The binder covers a patch of strands and adjoining loops on a ubiquitin-like domain-containing protein from Chlamydomonadales. It is a nanobody of 115 residues, numbered sequentially along the chain rather than by an antibody scheme. All structures and changes in binding are computational predictions, not measurements.

Target sequence: MDEGESINVRFRHAAGDLGPFAFSEASSVQVLKDKVFAEWPKDGLWSKEPPSQPADVRLIISGKFLDSAKQLKEYKRDMGEVKPDTVVTMLVHIRPQPAPTKQQGTQTPQKQEQKGCGCIIC

Starting binder: QVQLQESGGGLVQAGGSLRLSCAVSGIDSNKLVFYWYRQAPGKQRELVAIITNDGETDYADSAKGRFTISRDNTKNTVYLQMDNLKPEDTAVYYCNAVYNLRFYWGQGTQVTVSS

The predicted pose of the binder on its target:
């Protein structure tokens, strides 16, 4: 039987730690990713690898990626002994910057005289 | 004392290939998450590839289709196979591993791709 317990999670990155923050054990991993994205510091070492969107945040526990659609409680076996005051630590992997969105705003200047290529315009 | 040592870098012509190795000592590699990073002069360090302890991988868009990260736990070694190299791949490549929530870095190996 699940009581909908709250789990305190700290997110560890080479730039430092975020949190801890409390989440319902019924929260999806996506909720955690959204929180990490929203709380990502904008200064110091954190500004060197920022996520551009929540999907860029990938979480790791016990050396394995978490599936965004699964609930946090599905990973309880990977958390070790979890008491109400325990802080579970997850690693944060930030997906490398994807290729720039071609049409969303940066590549529409009229400066494309010689670049006429999809590859041709480029 | 976990130690990572990269090797396999060097000078290569555009279109060529290199295989980087990262030898691990001081711990059993099967428990590690491994990364390859690179840093070109004047640019920020960027992730190239990651391999989890169960073998799942992810790649930077700039590396997809050209680079392959792999591991051989019997040799305590992680590899980065780099094919179809381009001048913009020129950088120092670093092996990075995470064990027990601690980060370990190698010293880096230079890859230079001439046009």
């Amino acid at each position: 039987m699940d009581e909908g317990e709250s789990i305190n999670v700290r997110f560890r990155h080479a730039a430092g730690d975020l949190g801890p923050f409390a989440f319902s054990e019924a929260s999806s991993v996506q909720v955690l990713k959204d929180k990490v994205f929203a709380e990502w510091p904008k200064d110091g070492l954190w500004s060197k690898e920022p996520p551009s969107q929540p999907a860029d945040v990938r979480l790791i526990i016990s050396g394995k990626f978490l599936d965004s659609a699964k609930q946090l409680k599905e990973y309880k076996r990977d958390m070790g002994e979890v008491k109400p005051d325990t802080v579970v630590t997850m690693l944060v992997h930030i997906r490398p910057q994807p290729a720039p969105t071609k049409q969303q705003g940066t590549q529409t200047p009229q400066k494309q005289e010689q670049k006429g290529c999809g590859c041709i315009i480029c | 004392q976990v130690q990572l040592q990269e090797s396999g870098g060097g000078l290569v012509q555009a279109g060529g290939s290199l295989r980087l190795s990262c030898a691990v000592s001081g711990i059993d590699s099967n428990k590690l998450v491994f990364y390859w990073y690179r840093q070109a002069p004047g640019k920020q360090r960027e992730l190239v590839a990651i391999i989890t302890n169960d073998g799942e991988t992810d790649y930077a868009d700039s590396a997809k289709g050209r680079f392959t990260i792999s591991r051989d736990n019997t040799k305590n070694t992680v590899y980065l196979q780099m094919d179809n190299l381009k001048p913009e791949d020129t950088a120092v490549y670093y092996c990075n591993a995470v064990y027990n929530l601690r980060f370990y870095w190698g010293q880096g190996t230079q890859v230079t791709v001439s046009s």

At the outset, the binder's CDR2 loop lies against target Ser62 to Phe65 and pairs with Arg58. CDR3 rests on target His13, Ala14, Thr89 and Leu91, while the framework reaches His93, Pro96 and Pro98. Each round makes swaps in the binder and compares the result with the working design, the best so far.

## Round 1

Once p.Tyr35Trp + p.Val98Phe is introduced, the nanobody becomes a much tighter binder in the model. In CDR1, Tyr35 only grazes target Ile60 and His93, whereas Trp35 packs against Leu91. In CDR3, Phe98 keeps valine's contact with target Leu91 and adds Arg12. The larger rings probably bury more nonpolar surface, though their contributions cannot be separated. Both are carried forward.

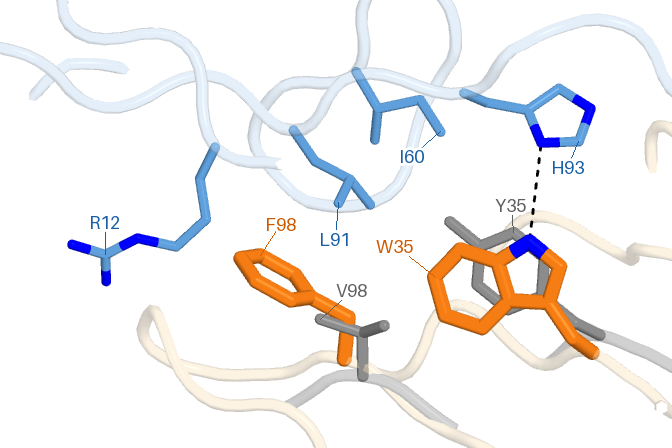
Swaps p.Tyr35Trp + p.Val98Phe near target Arg12, Ile60, Leu91 and His93, with old side chains gray, new ones orange and target residues blue. Each close-up shows one of several predicted models, with close polar atoms joined by dashes; the text follows the consensus of the predictions, so the two can differ.

## Round 2

With p.Ile50Arg + p.Asp54Ile in place, predicted binding is far worse than for the working design. The variant cannot be placed reliably, so its contacts are unknown. These CDR2 swaps put a long, charged side chain where Ile50 meets target His93, and remove an acid beside target Lys64. Either could be costly, and neither is kept.

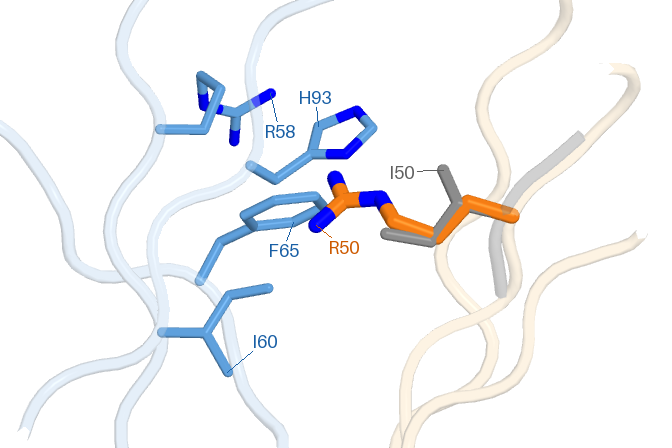
Swap p.Ile50Arg, laid onto the earlier design's pose, near target Arg58, Ile60, Phe65 and His93.

## Round 3

The pair p.Ile50Tyr + p.Phe103Met is flagged as probably far looser, and is dropped. No dependable pose emerges. Tyrosine may be too bulky for the place of Ile50 against target His93. In CDR3, flexible methionine replaces a flat ring that spans target Arg12, His13, Ala14 and Leu91.

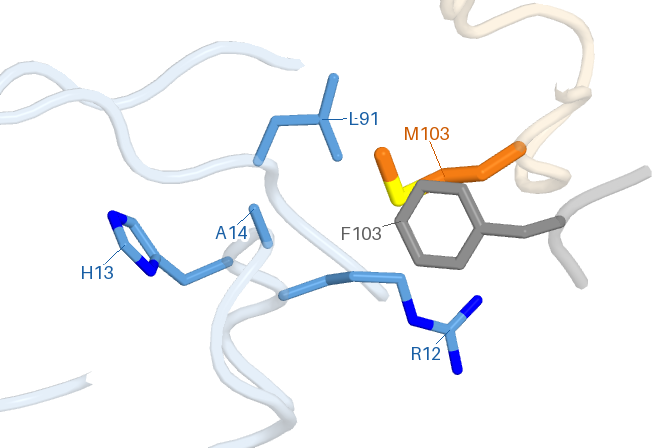
Swap p.Phe103Met near target Arg12, His13, Ala14 and Leu91.

## Round 4

Provided p.Ile50Gln + p.Asn53His + p.Phe103Ser is present, the binder's hold is expected to loosen sharply. The binding position is again uncertain. Polar residues replace the nonpolar contacts of Ile50 and Phe103, a plausible cause. The CDR2 residue Asn53, hydrogen-bonded to the backbone of target Ser62 and Gly63, changes too, so no single swap can be blamed. The working design stands.

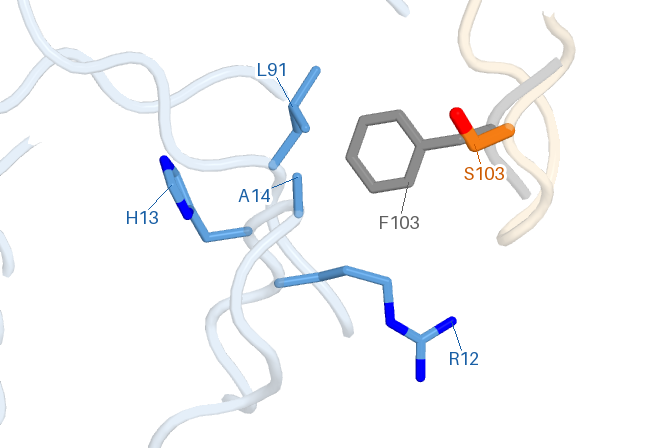
Swap p.Phe103Ser, laid onto the earlier design's pose, near target Arg12, His13, Ala14 and Leu91.

## Round 5

Once p.Phe98Val + p.Phe103Leu is introduced, predicted binding becomes far weaker, with no trustworthy pose. Both replacements are hydrophobic but smaller than the rings they remove from target Arg12 and Leu91. This suggests that the patch needs broad coverage as well as nonpolar character. Both phenylalanines stay.

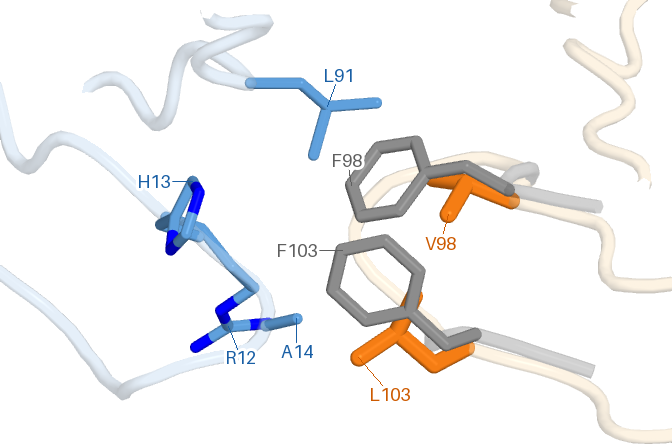
Swaps p.Phe98Val + p.Phe103Leu near target Arg12, His13, Ala14 and Leu91.

## Round 6

With p.Thr52Asn + p.Phe103Trp in place, the target is engaged far less well in the model, and the pose is unresolved. Asparagine removes threonine's methyl group beside target Phe65 in the CDR2 contact area. Tryptophan keeps position 103 aromatic but may not fit against target His13 and Ala14. Neither is retained.

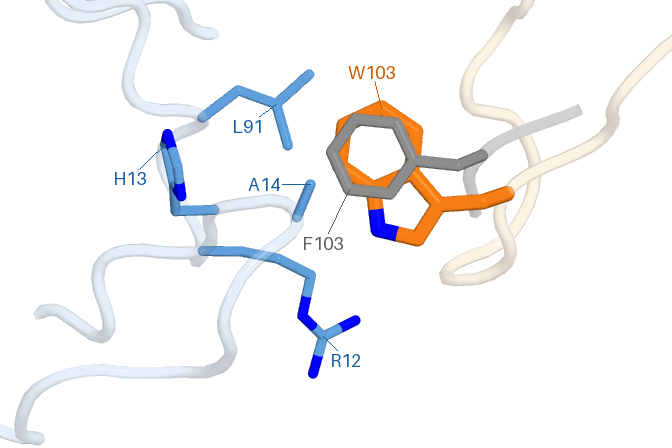
Swap p.Phe103Trp near target Arg12, His13, Ala14 and Leu91.

## Round 7

The pair p.Lys31Phe + p.Asp54Ser is flagged as probably tighter than the working design. In CDR1, Lys31 has no steady contact, whereas Phe31 lies against target Ser62 and Gly63. Ser54 exchanges aspartate's contact with target Lys64 for a backbone-to-backbone hydrogen bond with Gly63.

The pose shifts: binder Gln44 and Glu56 gain hydrogen bonds to the backbone of target Lys48 and Phe65, respectively, and Ile50 reaches Phe65. Losses include the Glu56 salt bridge to target Arg58 and the Asn53 bond to Ser62. A closer fit around the target loop may outweigh these. Both swaps join the working design.

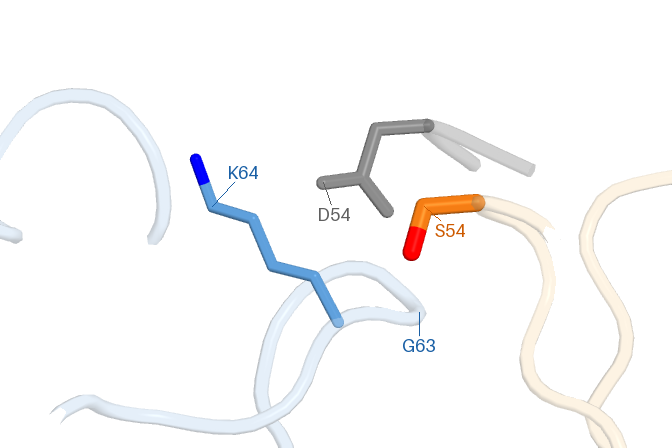
Swap p.Asp54Ser near target Gly63 and Lys64.

## Round 8

Provided p.Ile50Asp + p.Phe98Leu + p.Phe103Pro is present, the predicted hold loosens greatly, and no convincing pose is found. Aspartate brings a charge to where Ile50 meets target Phe65 and His93. Both CDR3 rings on target Leu91 also disappear, and proline may distort that loop. All three are discarded.

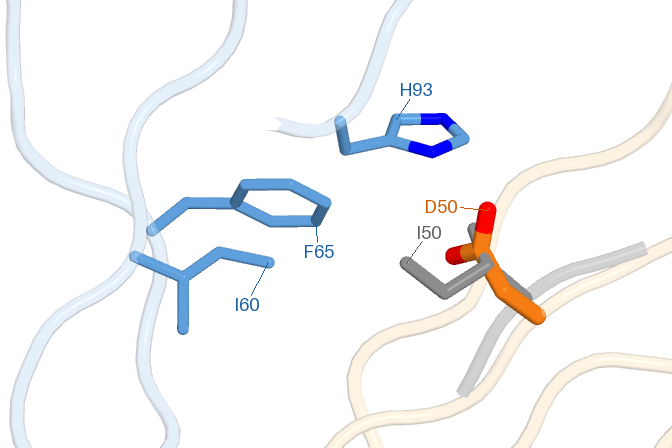
Swap p.Ile50Asp, laid onto the earlier design's pose, near target Ile60, Phe65 and His93.

## Round 9

Once p.Leu32Tyr + p.Asn53Asp is introduced, the nanobody is predicted to be a weaker binder. Position 32 in CDR1 has no steady target contact before or after, and Asp53 keeps asparagine's backbone bond and packing with target Gly63. Elsewhere, binder Phe31 loses target Ser62 and Gln44 loses its bond to Lys48. Contacts at the swapped sites do not explain the decline, and the pair is set aside.

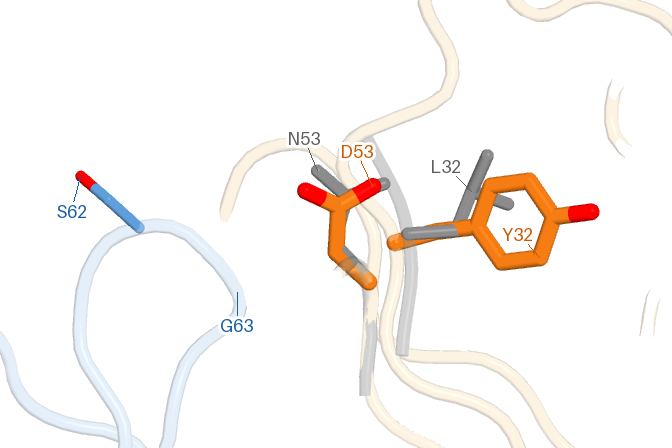
Swaps p.Leu32Tyr + p.Asn53Asp near target Ser62 and Gly63.

## Round 10

With p.Thr52Ile + p.Phe98Val in place, modelled binding is worse than for the working design. Ile52 extends threonine's contact with target Phe65 to Gly63 and Lys64, but Val98 gives up Arg12. The pose shifts, and binder Val33 and Trp35 both leave target Leu91. Thinner packing there may outweigh the added loop contacts. Neither swap is kept.

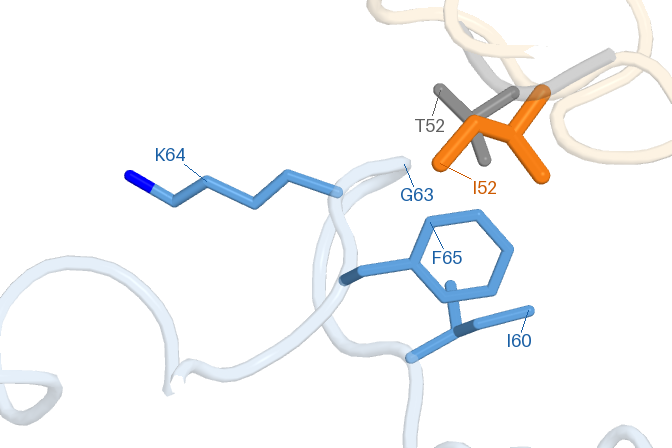
Swap p.Thr52Ile near target Ile60, Gly63, Lys64 and Phe65.

## Round 11

The pair p.Phe31Asp + p.Thr52Asn is flagged as probably much looser. Asp31 only brushes target Ser62, where phenylalanine covers Ser62 and Gly63, while Asn52 still meets Phe65. As the pose shifts, Asn53 regains its bond to target Ser62, but the hydrogen bonds that Gln44, Ser54 and Glu56 gained in round 7 vanish. A poorer fit on the loop is a likely cause. The working design is unchanged.

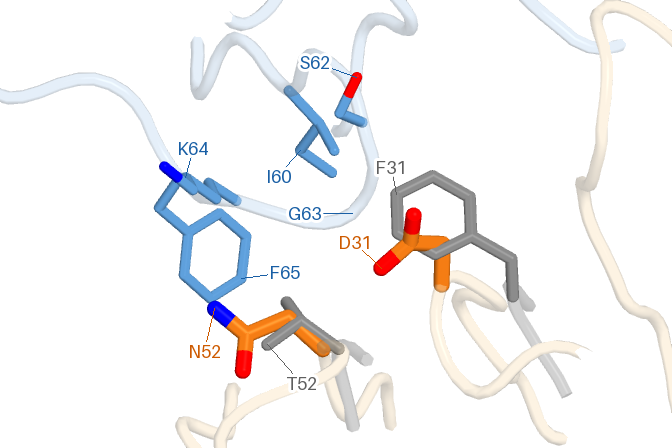
Swaps p.Phe31Asp + p.Thr52Asn near target Ile60 and Ser62 to Phe65.

## Round 12

Provided p.Asn30Gly + p.Thr52Val + p.Asn53Asp is present, the binder's hold is expected to tighten. Val52 replaces threonine's hydroxyl with a methyl group and touches target Ile60 as well as Phe65, a good match for two nonpolar side chains. Position 30 in CDR1 still has no steady contact, and Asp53 preserves the contacts with target Gly63. Binder Glu56 recovers its salt bridge to target Arg58, while Val33 leaves Ile60 and Gln44 leaves Lys48. No swap is tested alone, and all three are carried forward.

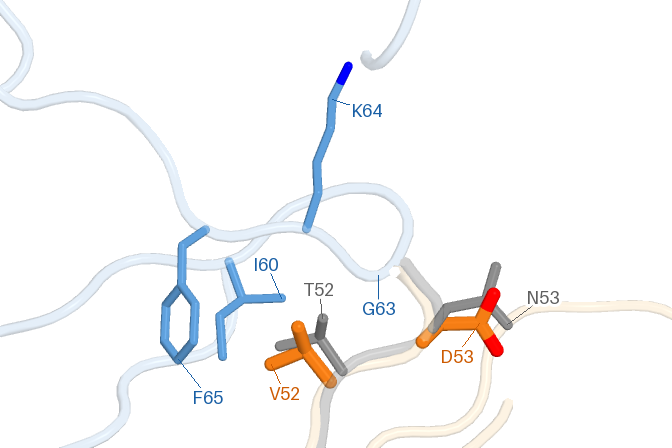
Swaps p.Thr52Val + p.Asn53Asp near target Ile60, Gly63, Lys64 and Phe65.

## Round 13

Once p.Asp53Glu + p.Asp58Tyr + p.Tyr59Pro is introduced, predicted binding becomes far weaker, and the binder has no reliable placement. Tyrosine removes the acid through which Asp58 forms a salt bridge with target Arg95. Tyr59 only skims target Pro96, but proline there could disturb the CDR2 backbone. The effect of a longer acid beside target Gly63 is unclear. None is adopted.

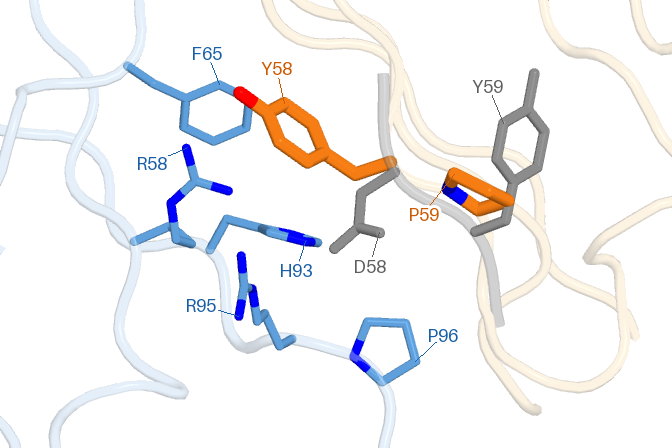
Swaps p.Asp58Tyr + p.Tyr59Pro, laid onto the earlier design's pose, near target Arg58, Phe65, His93, Arg95 and Pro96.

## Round 14

With p.Ile50Met + p.Asp58Ala + p.Leu101Ser in place, the target is predicted to be engaged far less well, again without a credible pose. Methionine changes the shape presented to target Phe65 and His93, and alanine cannot pair with Arg95. In CDR3, serine could keep the backbone bond from Leu101 to target Arg12, but probably not its packing against Thr89. The set is dropped.

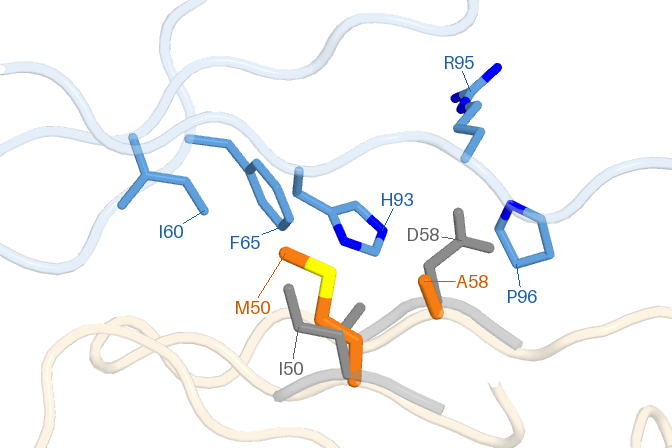
Swaps p.Ile50Met + p.Asp58Ala, laid onto the earlier design's pose, near target Ile60, Phe65, His93, Arg95 and Pro96.

## Round 15

The pair p.Trp35Tyr + p.Phe98Val is flagged as probably looser than the working design. Trp35 packs against target Leu91 and hydrogen-bonds to His93, whereas Tyr35 only grazes Val92 and His93. Val98 loses target Arg12, and although binder Phe103 picks it up, both Phe103 and Val33 leave Leu91. This reversal of round 1 supports the value of the two larger rings together, and they remain.

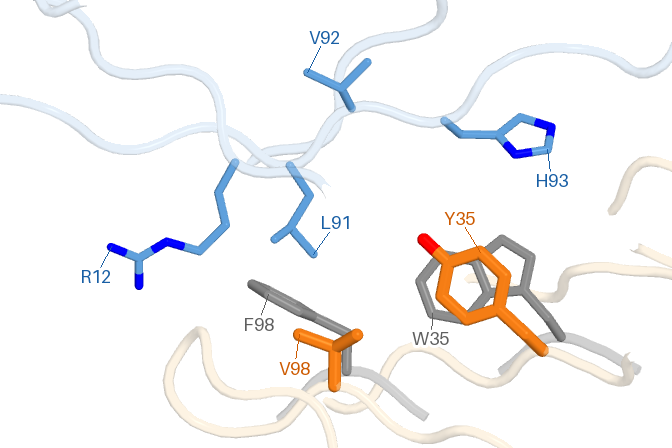
Swaps p.Trp35Tyr + p.Phe98Val near target Arg12, Leu91, Val92 and His93.

## Round 16

Provided p.Val33Ile + p.Val52Thr is present, predicted binding holds about level. In CDR1, Ile33 keeps target Leu91 and adds Gly63. Thr52 gives up target Ile60 but hydrogen-bonds to the Gly63 backbone. Binder Glu56 trades its salt bridge with target Arg58 for a bond to the Phe65 backbone. These exchanges seem to balance, and the working design stays.

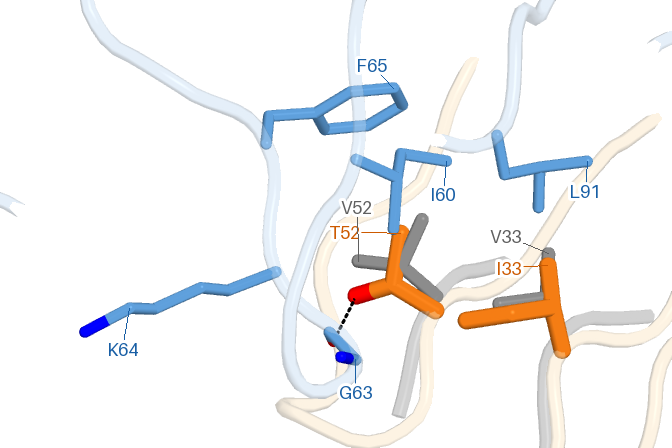
Swaps p.Val33Ile + p.Val52Thr near target Ile60, Gly63, Lys64, Phe65 and Leu91.

## Round 17

Once p.Phe31Asn + p.Asp53His is introduced, the modelled binder is neither appreciably tighter nor weaker. Asn31 retains the packing against target Ser62 and Gly63 and adds a hydrogen bond to the Ser62 backbone, so a ring appears dispensable here. His53 keeps the backbone bond with target Gly63, which needs no particular side chain. The pair is not carried forward.

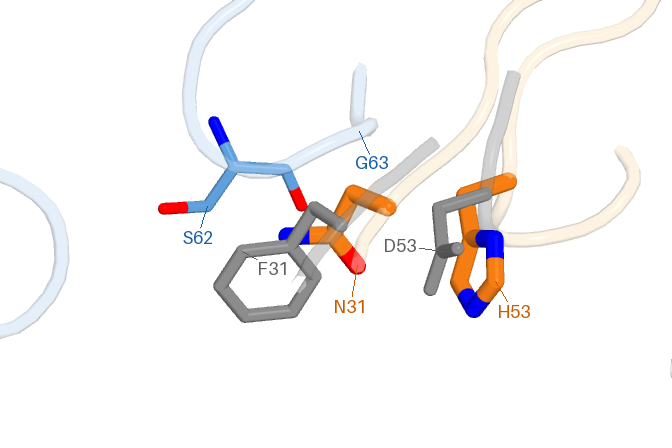
Swaps p.Phe31Asn + p.Asp53His near target Ser62 and Gly63.

## The resulting design

The best design is that of round 12, with a confidently modelled interface and far better predicted binding than the start. It carries p.Asn30Gly + p.Lys31Phe + p.Tyr35Trp + p.Thr52Val + p.Asn53Asp + p.Asp54Ser + p.Val98Phe.

Final binder: QVQLQESGGGLVQAGGSLRLSCAVSGIDSGFLVFWWYRQAPGKQRELVAIIVDSGETDYADSAKGRFTISRDNTKNTVYLQMDNLKPEDTAVYYCNAFYNLRFYWGQGTQVTVSS

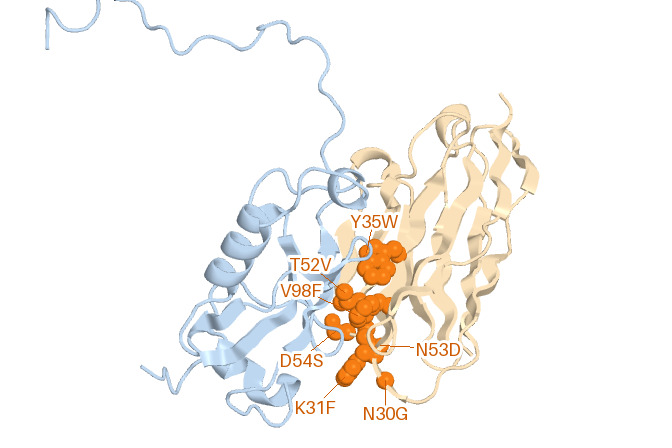
The whole final complex, with the target pale blue, the binder pale orange and side chains that differ from the start as orange spheres.

## What the target wants from a binder

The predictions favor broad aromatic coverage of target Leu91 and nearby Arg12, His13 and Ala14, supplied by binder Trp35, Phe98 and Phe103. Around target Ile60, Phe65 and His93, they favor compact, branched side chains: isoleucine at binder position 50, and valine or threonine at 52.

The target's Ser62–Gly63 loop is held largely through backbone hydrogen bonds from binder positions 53 and 54, with serine at 54. Position 53 accommodates asparagine, aspartate or histidine, and 31 accommodates phenylalanine or asparagine. Binder Glu56 and Asp58 supply acids for target Arg58 and Arg95, although the Glu56 salt bridge appears exchangeable.

The predictions disfavor replacing Ile50, Asp58 or Phe103, shrinking Phe98, and placing aspartate at 31 or asparagine at 52. Every such variant also carries other swaps, so these cautions rest on combinations rather than isolated effects.